# Antibody Fv variants against a Sphingomonas PIN domain

The binder covers a patch of helices and loops on a PIN domain-containing protein from Sphingomonas. The helices present phenylalanine, leucine and valine side chains among charged neighbors, and beside them runs a loop of asparagine, glutamate, proline and glycine.

Target sequence: MRQVVDASVVLAFLLNEPGGDILVRDEGPFLLSTVTLAEILTKVIERELSADDVTLVLRRLPIQYIDHDRDDARRAADLRPLTIALGRSLGDRICLALAQRFDIPVLTADHAWAQLDIGIDVRLIR

Starting Fv: VH: QITLKESGPTLVKPTQTLTLTCTFSGFSLFEGLPMISWIRQPPGKALEWLASISVIDVKFYNPSLKSRLTVTKDTSKNQVVLTMTNMDPVDTATYYCAREYFGVFDYWGQGTLVTVSS VL: DIQMTQSPSSLSTSVGDRVTITCRASQDIGKWLAWYQQKPGKAPKLLIYDATTLQSGVASRFSGSGSGTDFTFTISSLQPEDVATYFCQQYDKWPLTFGQGTKLEIK

Predicted structure:
């Protein structure tokens, strides 16, 4: 089943956190915005981990990368009024916009996302 | 045929540093991102998890022993090394290395008994 | 740290009997529990993970149940080769912790 994943899901996998094994256990595909990939690799670098090794690990997962285009940018902007009360970052909205674009669920480890009532199926990995 | 094997000294004097090597084969550290973990078992007692390391150098240590433990890897040799400082007779145990998959130890080495005495 | 308490600490029973071992966690660990078998002089062997899922290659007489804080391990019909110590282990939170073990013997 196609599902969008946010940075927290991929980081849970990379850091061996409970629920992160969904990326191996589920057949996917998992849709990942290239902007979300930039967030993930930034966190990897901040932790002084090898971005090259992480890239090799991620290549073995059923991840489909989606480039962020102008229509996605508008979707992310349009989500601002619906998410402002919970303080969702641009990165969060880019991920939600991708789920909206494909009309598919988004996976997250961030429990604050479950409070959103915005017509997007938000699922928690733990 | 996944295998792990512990090697190192079987007798250590109090205050010395223990170094154990886990040599493994039959799986890729890049597929599914397993960890290699060290667990010990004092004679007749419960298992105690010590440390875990992944290919991307994510590391965890048992907080009760963290100041004494270091785990490192040599991916080219399929080896993980545990160092434990300031050994004491209470550290006498069988030391195992195991493959850890998201907290579960699915393959274990045979273990090596380390005795700490003068 | 999450403490894992097994009951009973030892058990002696007959070939063909049903064996039940319990494991209690000091706090809710969801389904994140594994069971291991350790035969005398050997390394532990994974039998069950996610509380109920049988590891590949493990005999079907072994089963697990429970969630939250109370978990049960069952051998439906004891065989001579099942003489071992059995351990539960939680993996919900660091540090990873084990039960003290249940020693199973045949009368």
């Amino acid at each position: 089943m196609r599902q969008v994943v946010d940075a927290s899901v991929v980081l849970a996998f990379l850091l061996n956190e409970p629920g992160g094994d969904i990326l191996v256990r589920d057949e996917g595909p998992f849709l990942l915005s290239t902007v979300t990939l930039a967030e993930i690799l930034t966190k990897v670098i901040e932790r002084e981990l090898s971005a090259d090794d992480v890239t090799l690990v991620l290549r073995r997962l059923p991840i489909q990368y989606i480039d962020h285009d102008r229509d996605d940018a508008r979707r992310a902007a349009d989500l601002r009024p619906l998410t402002i009360a919970l303080g969702r970052s641009l990165g969060d909205r880019i991920c939600l916009a991708l789920a909206q674009r494909f009309d598919i669920p988004v996976l997250t480890a961030d429990h604050a996302w479950a409070q959103l009532d915005i017509g997007i199926d938000v699922r928690l990995i733990r | 045929q996944i295998t792990l094997k512990e090697s190192g000294p079987t007798l250590v004097k109090p205050t010395q540093t223990l170094t154990l090597t886990c040599t493994f084969s039959g799986f890729s550290l890049f597929e599914g991102l397993p960890m290699i973990s060290w667990i010990r078992q004092p004679p007749g007692k419960a298992l105690e998890w010590l440390a875990s390391i992944s290919v991307i150098d994510v590391k965890f240590y048992n907080p009760s022993l963290k100041s004494r433990l270091t785990v490192t890897k040599d991916t080219s040799k399929n080896q993980v090394v545990l160092t434990m400082t300031n050994m004491d007779p209470v550290d006498t145990a069988t030391y195992y290395c195991a493959r850890e998959y998201f907290g579960v130890f699915d393959y274990w080495g045979q273990g090596t008994l380390v005795t700490v005495s003068s | 740290d999450i403490q894992m308490t097994q009951s009973p600490s030892s058990l002696s029973t007959s070939v063909g009997d049903r064996v039940t071992i319990t494991c209690r966690a000091s706090q809710d660990i969801g389904k994140w529990l594994a069971w291991y078998q350790q035969k005398p002089g050997k390394a532990p062997k994974l039998l069950i993970y996610d509380a109920t899922t049988l590891q590949s290659g493990v005999a079907s007489r072994f089963s697990g149940s429970g969630s939250g804080t109370d978990f049960t391990f069952t051998i439906s019909s004891l065989q001579p080769e099942d003489v071992a110590t059995y351990f539960c282990q939680q993996y919900d939170k660091w540090p990873l912790t084990f039960g003290q073990g249940t020693k199973l013997e045949i009368k």

Residues are numbered sequentially along each chain, not by an antibody convention. All structures and binding outcomes here come from computation, and none has been measured.

## 1. Heavy-chain Phe30His + Phe102Met

Predicted affinity decreases sharply. In the starting design, Phe30 of CDR-H1 lies against target Asp53, Leu56 and Val57, while Phe102 of CDR-H3 sits among target Phe13, Asn16, Gly20 and Asp21. The mutant cannot be placed reliably on the target, and the loss cannot be divided between the swaps.

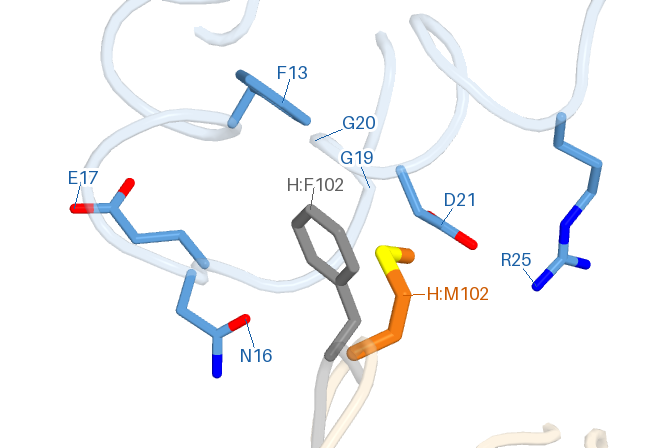
Heavy-chain Phe102Met laid onto the earlier pose near target Phe13, Asn16 and Asp21, with the old side chain gray, the new one orange and target residues blue. Only one of the repeated predictions is pictured each time, with dashes for its possible hydrogen bonds; the text counts only contacts that most of the models share.

## 2. Heavy-chain Met35Tyr

This swap leaves predicted affinity about the same. Tyrosine keeps methionine's contact with target Asn16 and adds a hydrogen bond to the backbone of target Leu14. Light-chain Asp50, however, now lies near target Asp21, and their repulsion may cancel the gain.

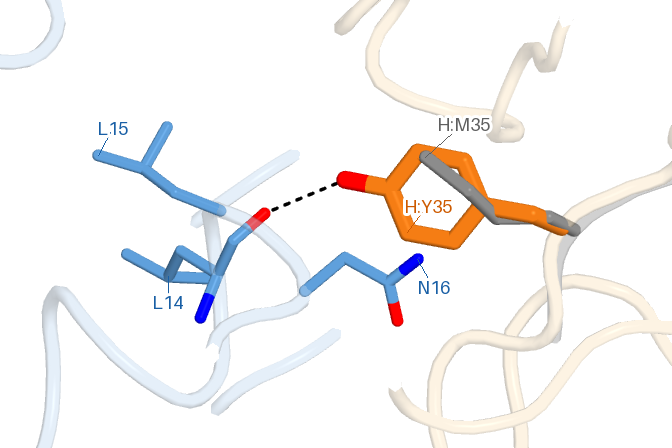
Heavy-chain Met35Tyr beside target Leu14, Leu15 and Asn16.

## 3. Light-chain Lys31Tyr

The mutant is computed to be neutral. Neither side chain holds a steady contact from this CDR-L1 position. The backbone hydrogen bond between heavy-chain Phe102 and target Asn16 disappears, apparently at little cost.

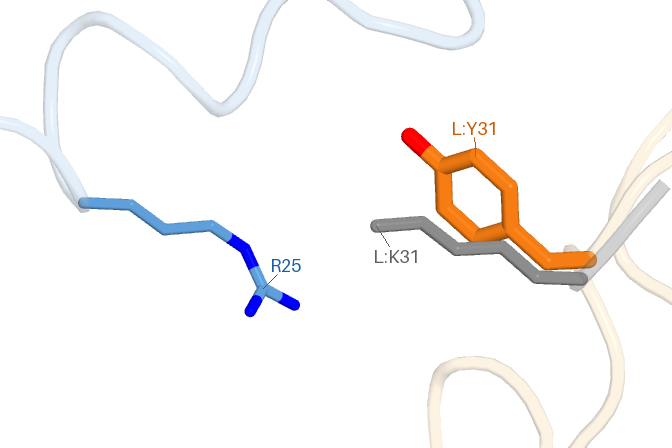
Light-chain Lys31Tyr with target Arg25.

## 4. Heavy-chain Ile56Trp + Phe102His

Together these swaps are computed to be strongly unfavorable. Ile56 of CDR-H2 normally fits against target Leu14, Asp53 and Val54. Tryptophan may crowd that site, and histidine puts a more polar ring beside target Phe13, but the mutant yields no dependable pose to support either explanation.

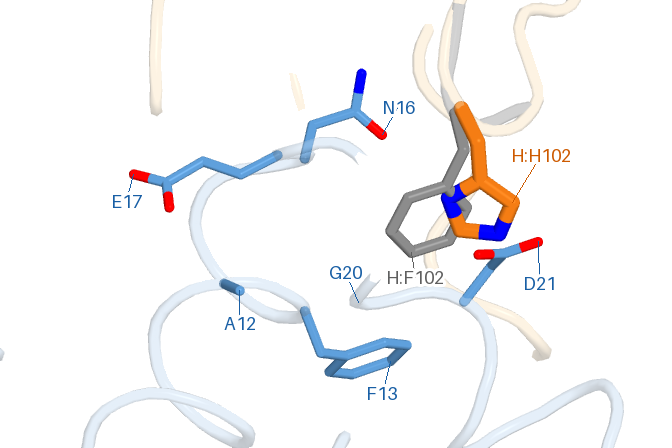
Heavy-chain Phe102His superimposed on the earlier pose, near target Phe13, Asn16 and Asp21.

## 5. Heavy-chain Leu33Asn

Predicted affinity increases, and this mutant replaces the start as the working design. Leucine in CDR-H1 rests against target Phe13, Leu14 and Val57. Asparagine still touches Phe13 and Val57, but it also hydrogen-bonds to the backbone of Phe13 and Leu14, while its own backbone bonds to target Asn16. The amide probably satisfies main-chain groups that leucine can only cover.

Elsewhere, heavy-chain Tyr101 gains contact with target Asp21, while heavy-chain Glu100 and Phe102 lose their hydrogen bonds to Asn16.

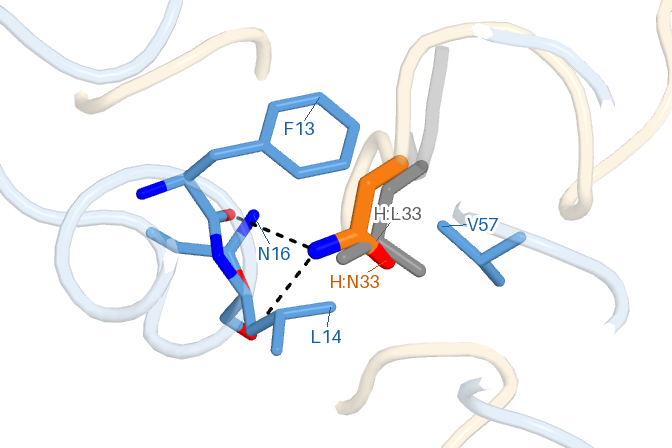
Heavy-chain Leu33Asn among target Phe13, Leu14, Asn16 and Val57.

## 6. Heavy-chain Phe102Gln

A large decrease in predicted affinity follows. Without the ring that covers target Phe13, Asn16, Gly20 and Asp21, no convincing bound arrangement emerges. This swap isolates position 102 and suggests that a flexible amide cannot stand in for a flat, nonpolar face.

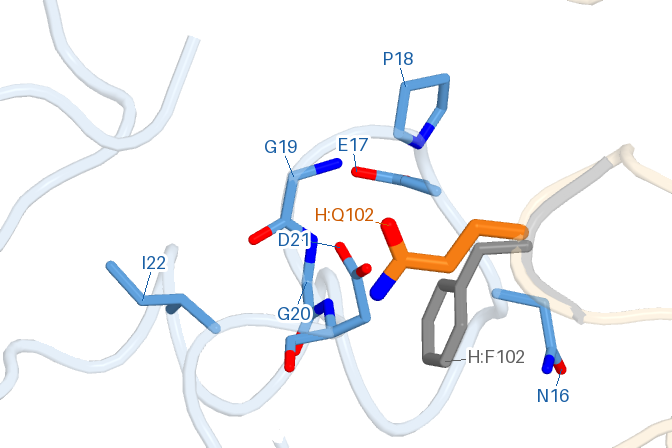
Heavy-chain Phe102Gln overlaid on the earlier pose, near target Asn16, Gly20 and Asp21.

## 7. Heavy-chain Tyr101Leu + Phe102Ser

The pair is computed to be highly unfavorable. Leu101 gives up tyrosine's contact with target Asp21 and only grazes target Asn16. Ser102 makes a backbone hydrogen bond to Asn16 but retains none of the ring's packing. That bond seems poor compensation for the lost aromatic surface.

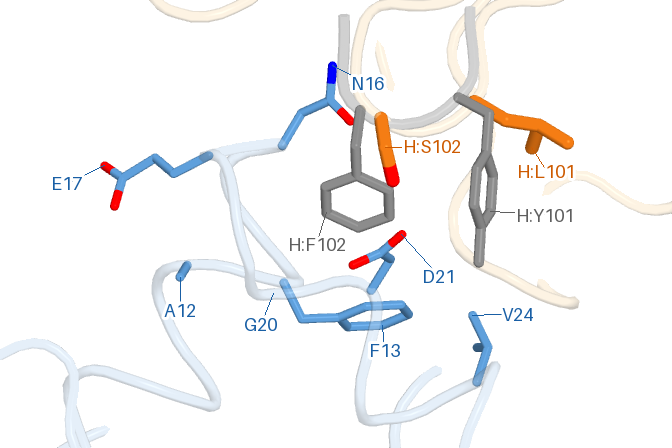
Heavy-chain Tyr101Leu + Phe102Ser with target Phe13, Asn16, Asp21 and Val24.

## 8. Heavy-chain Tyr101Phe + Val104Thr

This combination is computed to be favorable, and both swaps enter the working design. Phe101 keeps the contact with target Asp21 and extends to Val24 and Arg25. Light-chain Tyr49, a framework residue, now leans on that arginine and hydrogen-bonds to it.

Removing the hydroxyl may let the ring settle along the helix. Heavy-chain position 104 has no lasting target contact before or after, but it could shape the loop, so the credit belongs to the pair.

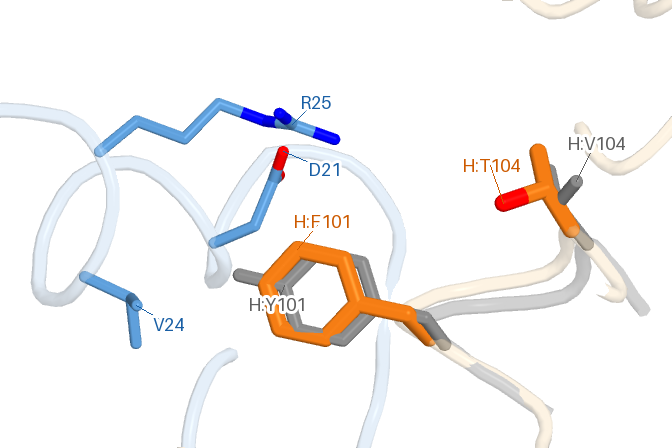
Heavy-chain Tyr101Phe + Val104Thr with target Asp21, Val24 and Arg25.

## 9. Heavy-chain Phe101Arg

Predicted affinity decreases. Where phenylalanine spans target Asp21, Val24 and Arg25, arginine merely brushes Val24 and forms no salt bridge with Asp21. Lost packing is the likely cause, perhaps compounded by repulsion from Arg25.

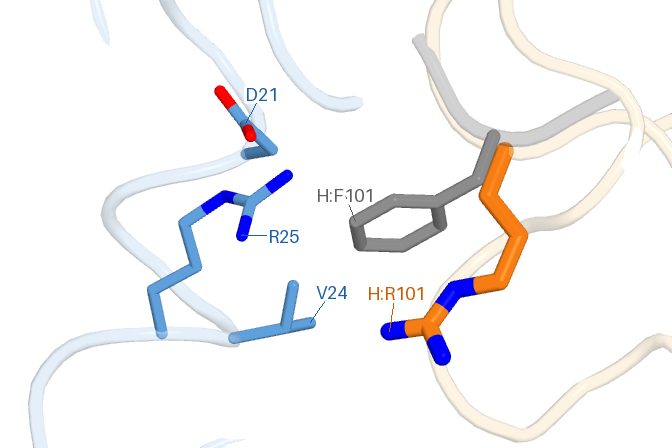
Heavy-chain Phe101Arg near target Asp21, Val24 and Arg25.

## 10. Light-chain Tyr91His

There is no appreciable change in predicted affinity. Either ring at this CDR-L3 position only skims target Pro18, so little contact is at stake.

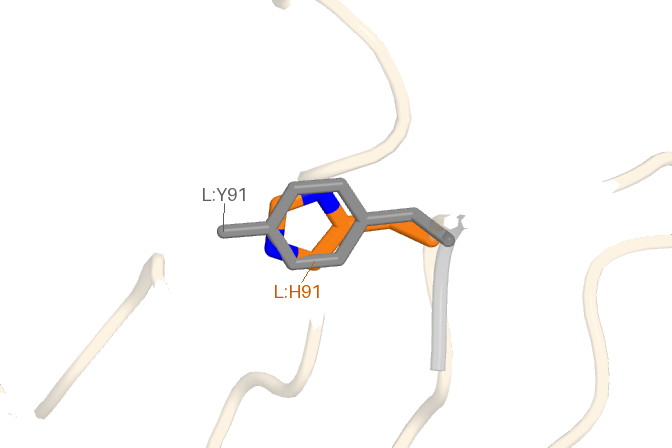
Light-chain Tyr91His, with no target residue near enough to be drawn.

## 11. Heavy-chain Gly32Asn

The swap is computed to be neutral. Glycine has marginal contact with target Phe13 and Val24, whereas asparagine sits against Val24. That extra packing brings no evident benefit, and the working design keeps glycine.

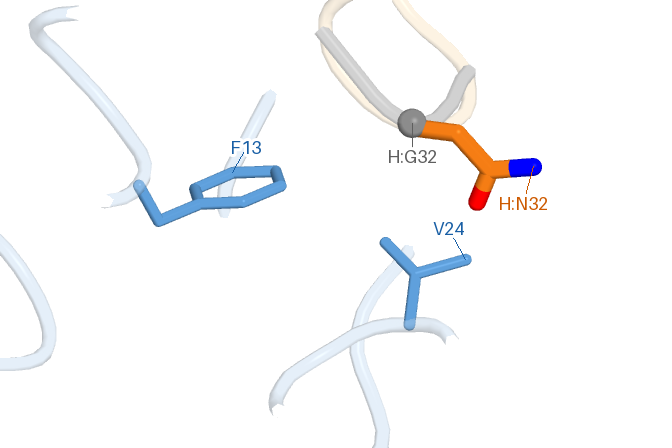
Heavy-chain Gly32Asn beside target Phe13 and Val24.

## 12. Heavy-chain Phe30Ile

Predicted affinity holds steady. Isoleucine preserves the contacts with target Leu56 and Val57 and trades Asp53 for Arg60. A branched hydrophobic side chain appears to serve this helix about as well as a ring.

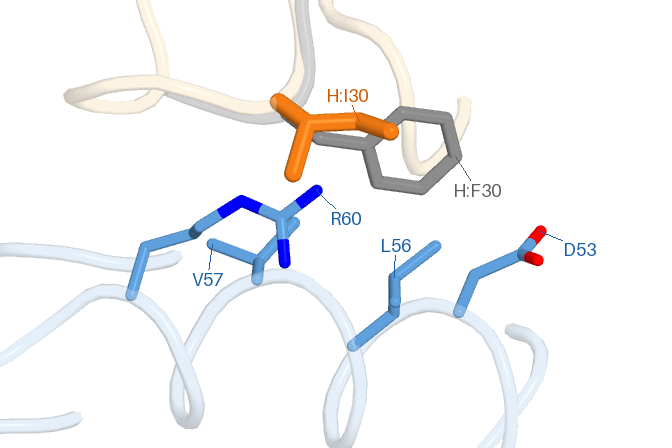
Heavy-chain Phe30Ile with target Asp53, Leu56, Val57 and Arg60.

## 13. Heavy-chain Phe60Asn

Here predicted affinity increases, and the working design takes on Asn60. Phenylalanine in this CDR-H2 position makes only glancing contact with target Leu15, and asparagine has no persistent contact. The contacts do not explain the gain.

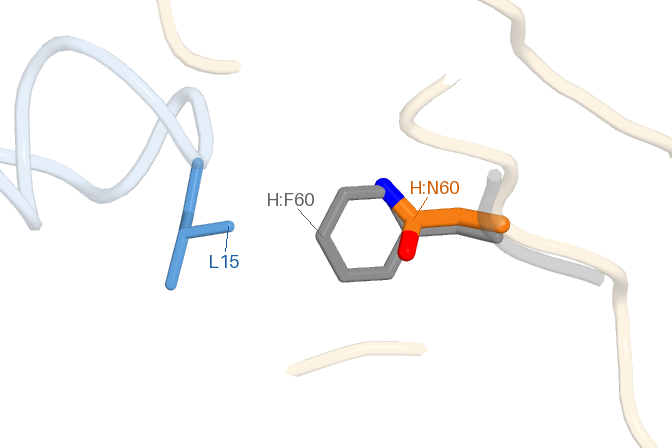
Heavy-chain Phe60Asn with target Leu15.

## 14. Light-chain Trp32Tyr

Predicted affinity is essentially unchanged. Tryptophan in CDR-L1 covers target Pro18, Gly19 and Arg126, while the smaller tyrosine reaches only Pro18. Placing a ring against the proline may be enough here.

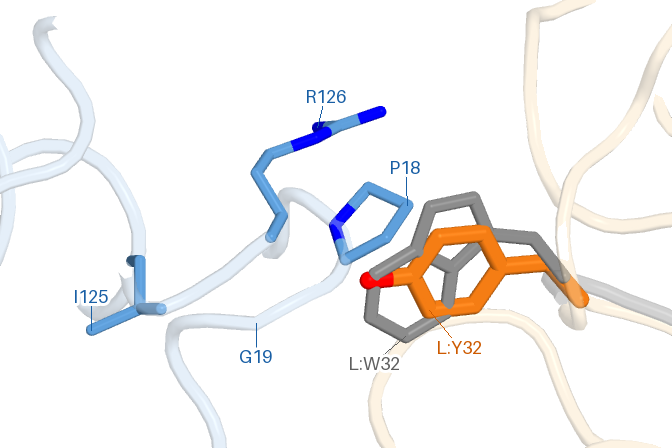
Light-chain Trp32Tyr near target Pro18, Gly19 and Arg126.

## 15. Heavy-chain Ser28Lys + Gly32Asn

These swaps are computed to be neutral together. Lysine loses serine's faint contact with target Arg60, and Asn32 again meets target Val24. Both positions seem peripheral, and neither swap is kept.

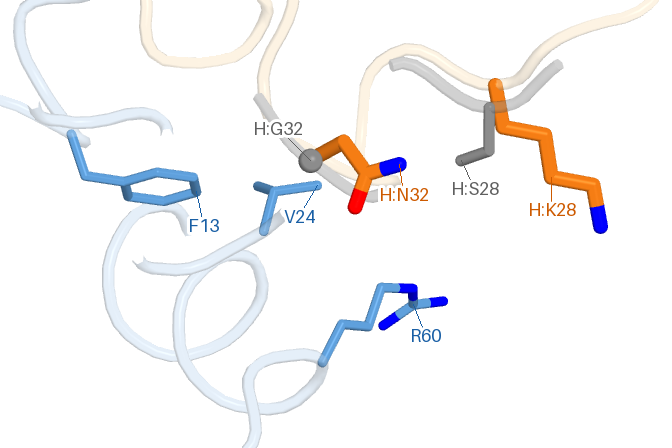
Heavy-chain Ser28Lys + Gly32Asn with target Phe13, Val24 and Arg60.

## 16. Heavy-chain Ile56Phe

The swap is computed to be unfavorable. Phenylalanine keeps the contacts with target Leu14, Asp53 and Val54 and also reaches Val57, but heavy-chain Asn33 loses its own contact with that valine. The larger ring may be taking space from a well-placed neighbor.

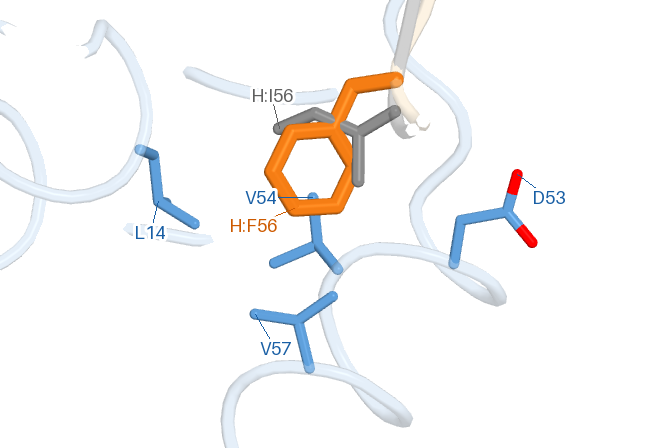
Heavy-chain Ile56Phe against target Leu14, Asp53, Val54 and Val57.

## The final design and what the target wants

The best design of the series is mutant 13, which carries heavy-chain Leu33Asn + Phe60Asn + Tyr101Phe + Val104Thr and an unchanged light chain. Its predicted affinity is far above that of the start, and its interface is modelled with confidence.

Final Fv: VH: QITLKESGPTLVKPTQTLTLTCTFSGFSLFEGNPMISWIRQPPGKALEWLASISVIDVKNYNPSLKSRLTVTKDTSKNQVVLTMTNMDPVDTATYYCAREFFGTFDYWGQGTLVTVSS VL: DIQMTQSPSSLSTSVGDRVTITCRASQDIGKWLAWYQQKPGKAPKLLIYDATTLQSGVASRFSGSGSGTDFTFTISSLQPEDVATYFCQQYDKWPLTFGQGTKLEIK

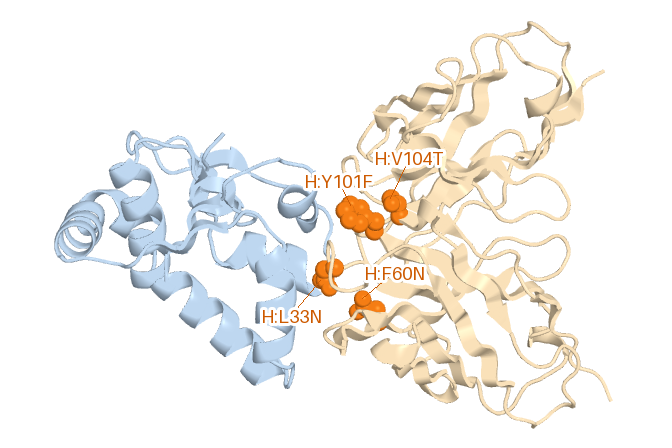
The whole final complex, with the target pale blue, the binder pale orange and the side chains that differ from the start as orange spheres.

The predictions favor nonpolar aromatic rings in CDR-H3, with heavy-chain Phe102 over target Phe13, Asn16, Gly20 and Asp21, and heavy-chain Phe101 along Asp21, Val24 and Arg25. At heavy-chain 33 they favor a small amide that can bond to the backbone of target Phe13 and Leu14. On the helix bearing target Val57, they prefer isoleucine to phenylalanine at heavy-chain 56 and accept either at heavy-chain 30. Heavy-chain Asn60 is favored for unclear reasons, and Thr104 is supported only alongside Phe101.

Around this core, heavy-chain Glu31 forms a salt bridge with target Arg60, and heavy-chain Val58 meets target Leu15. Light-chain Tyr49 and Trp94 engage target Arg25 and Glu17, respectively. No swap tests these supporting positions. Light-chain 32 tolerates tryptophan or tyrosine against target Pro18.

The predictions argue against giving up phenylalanine at heavy-chain 102, placing arginine at heavy-chain 101 or adding bulk at heavy-chain 56.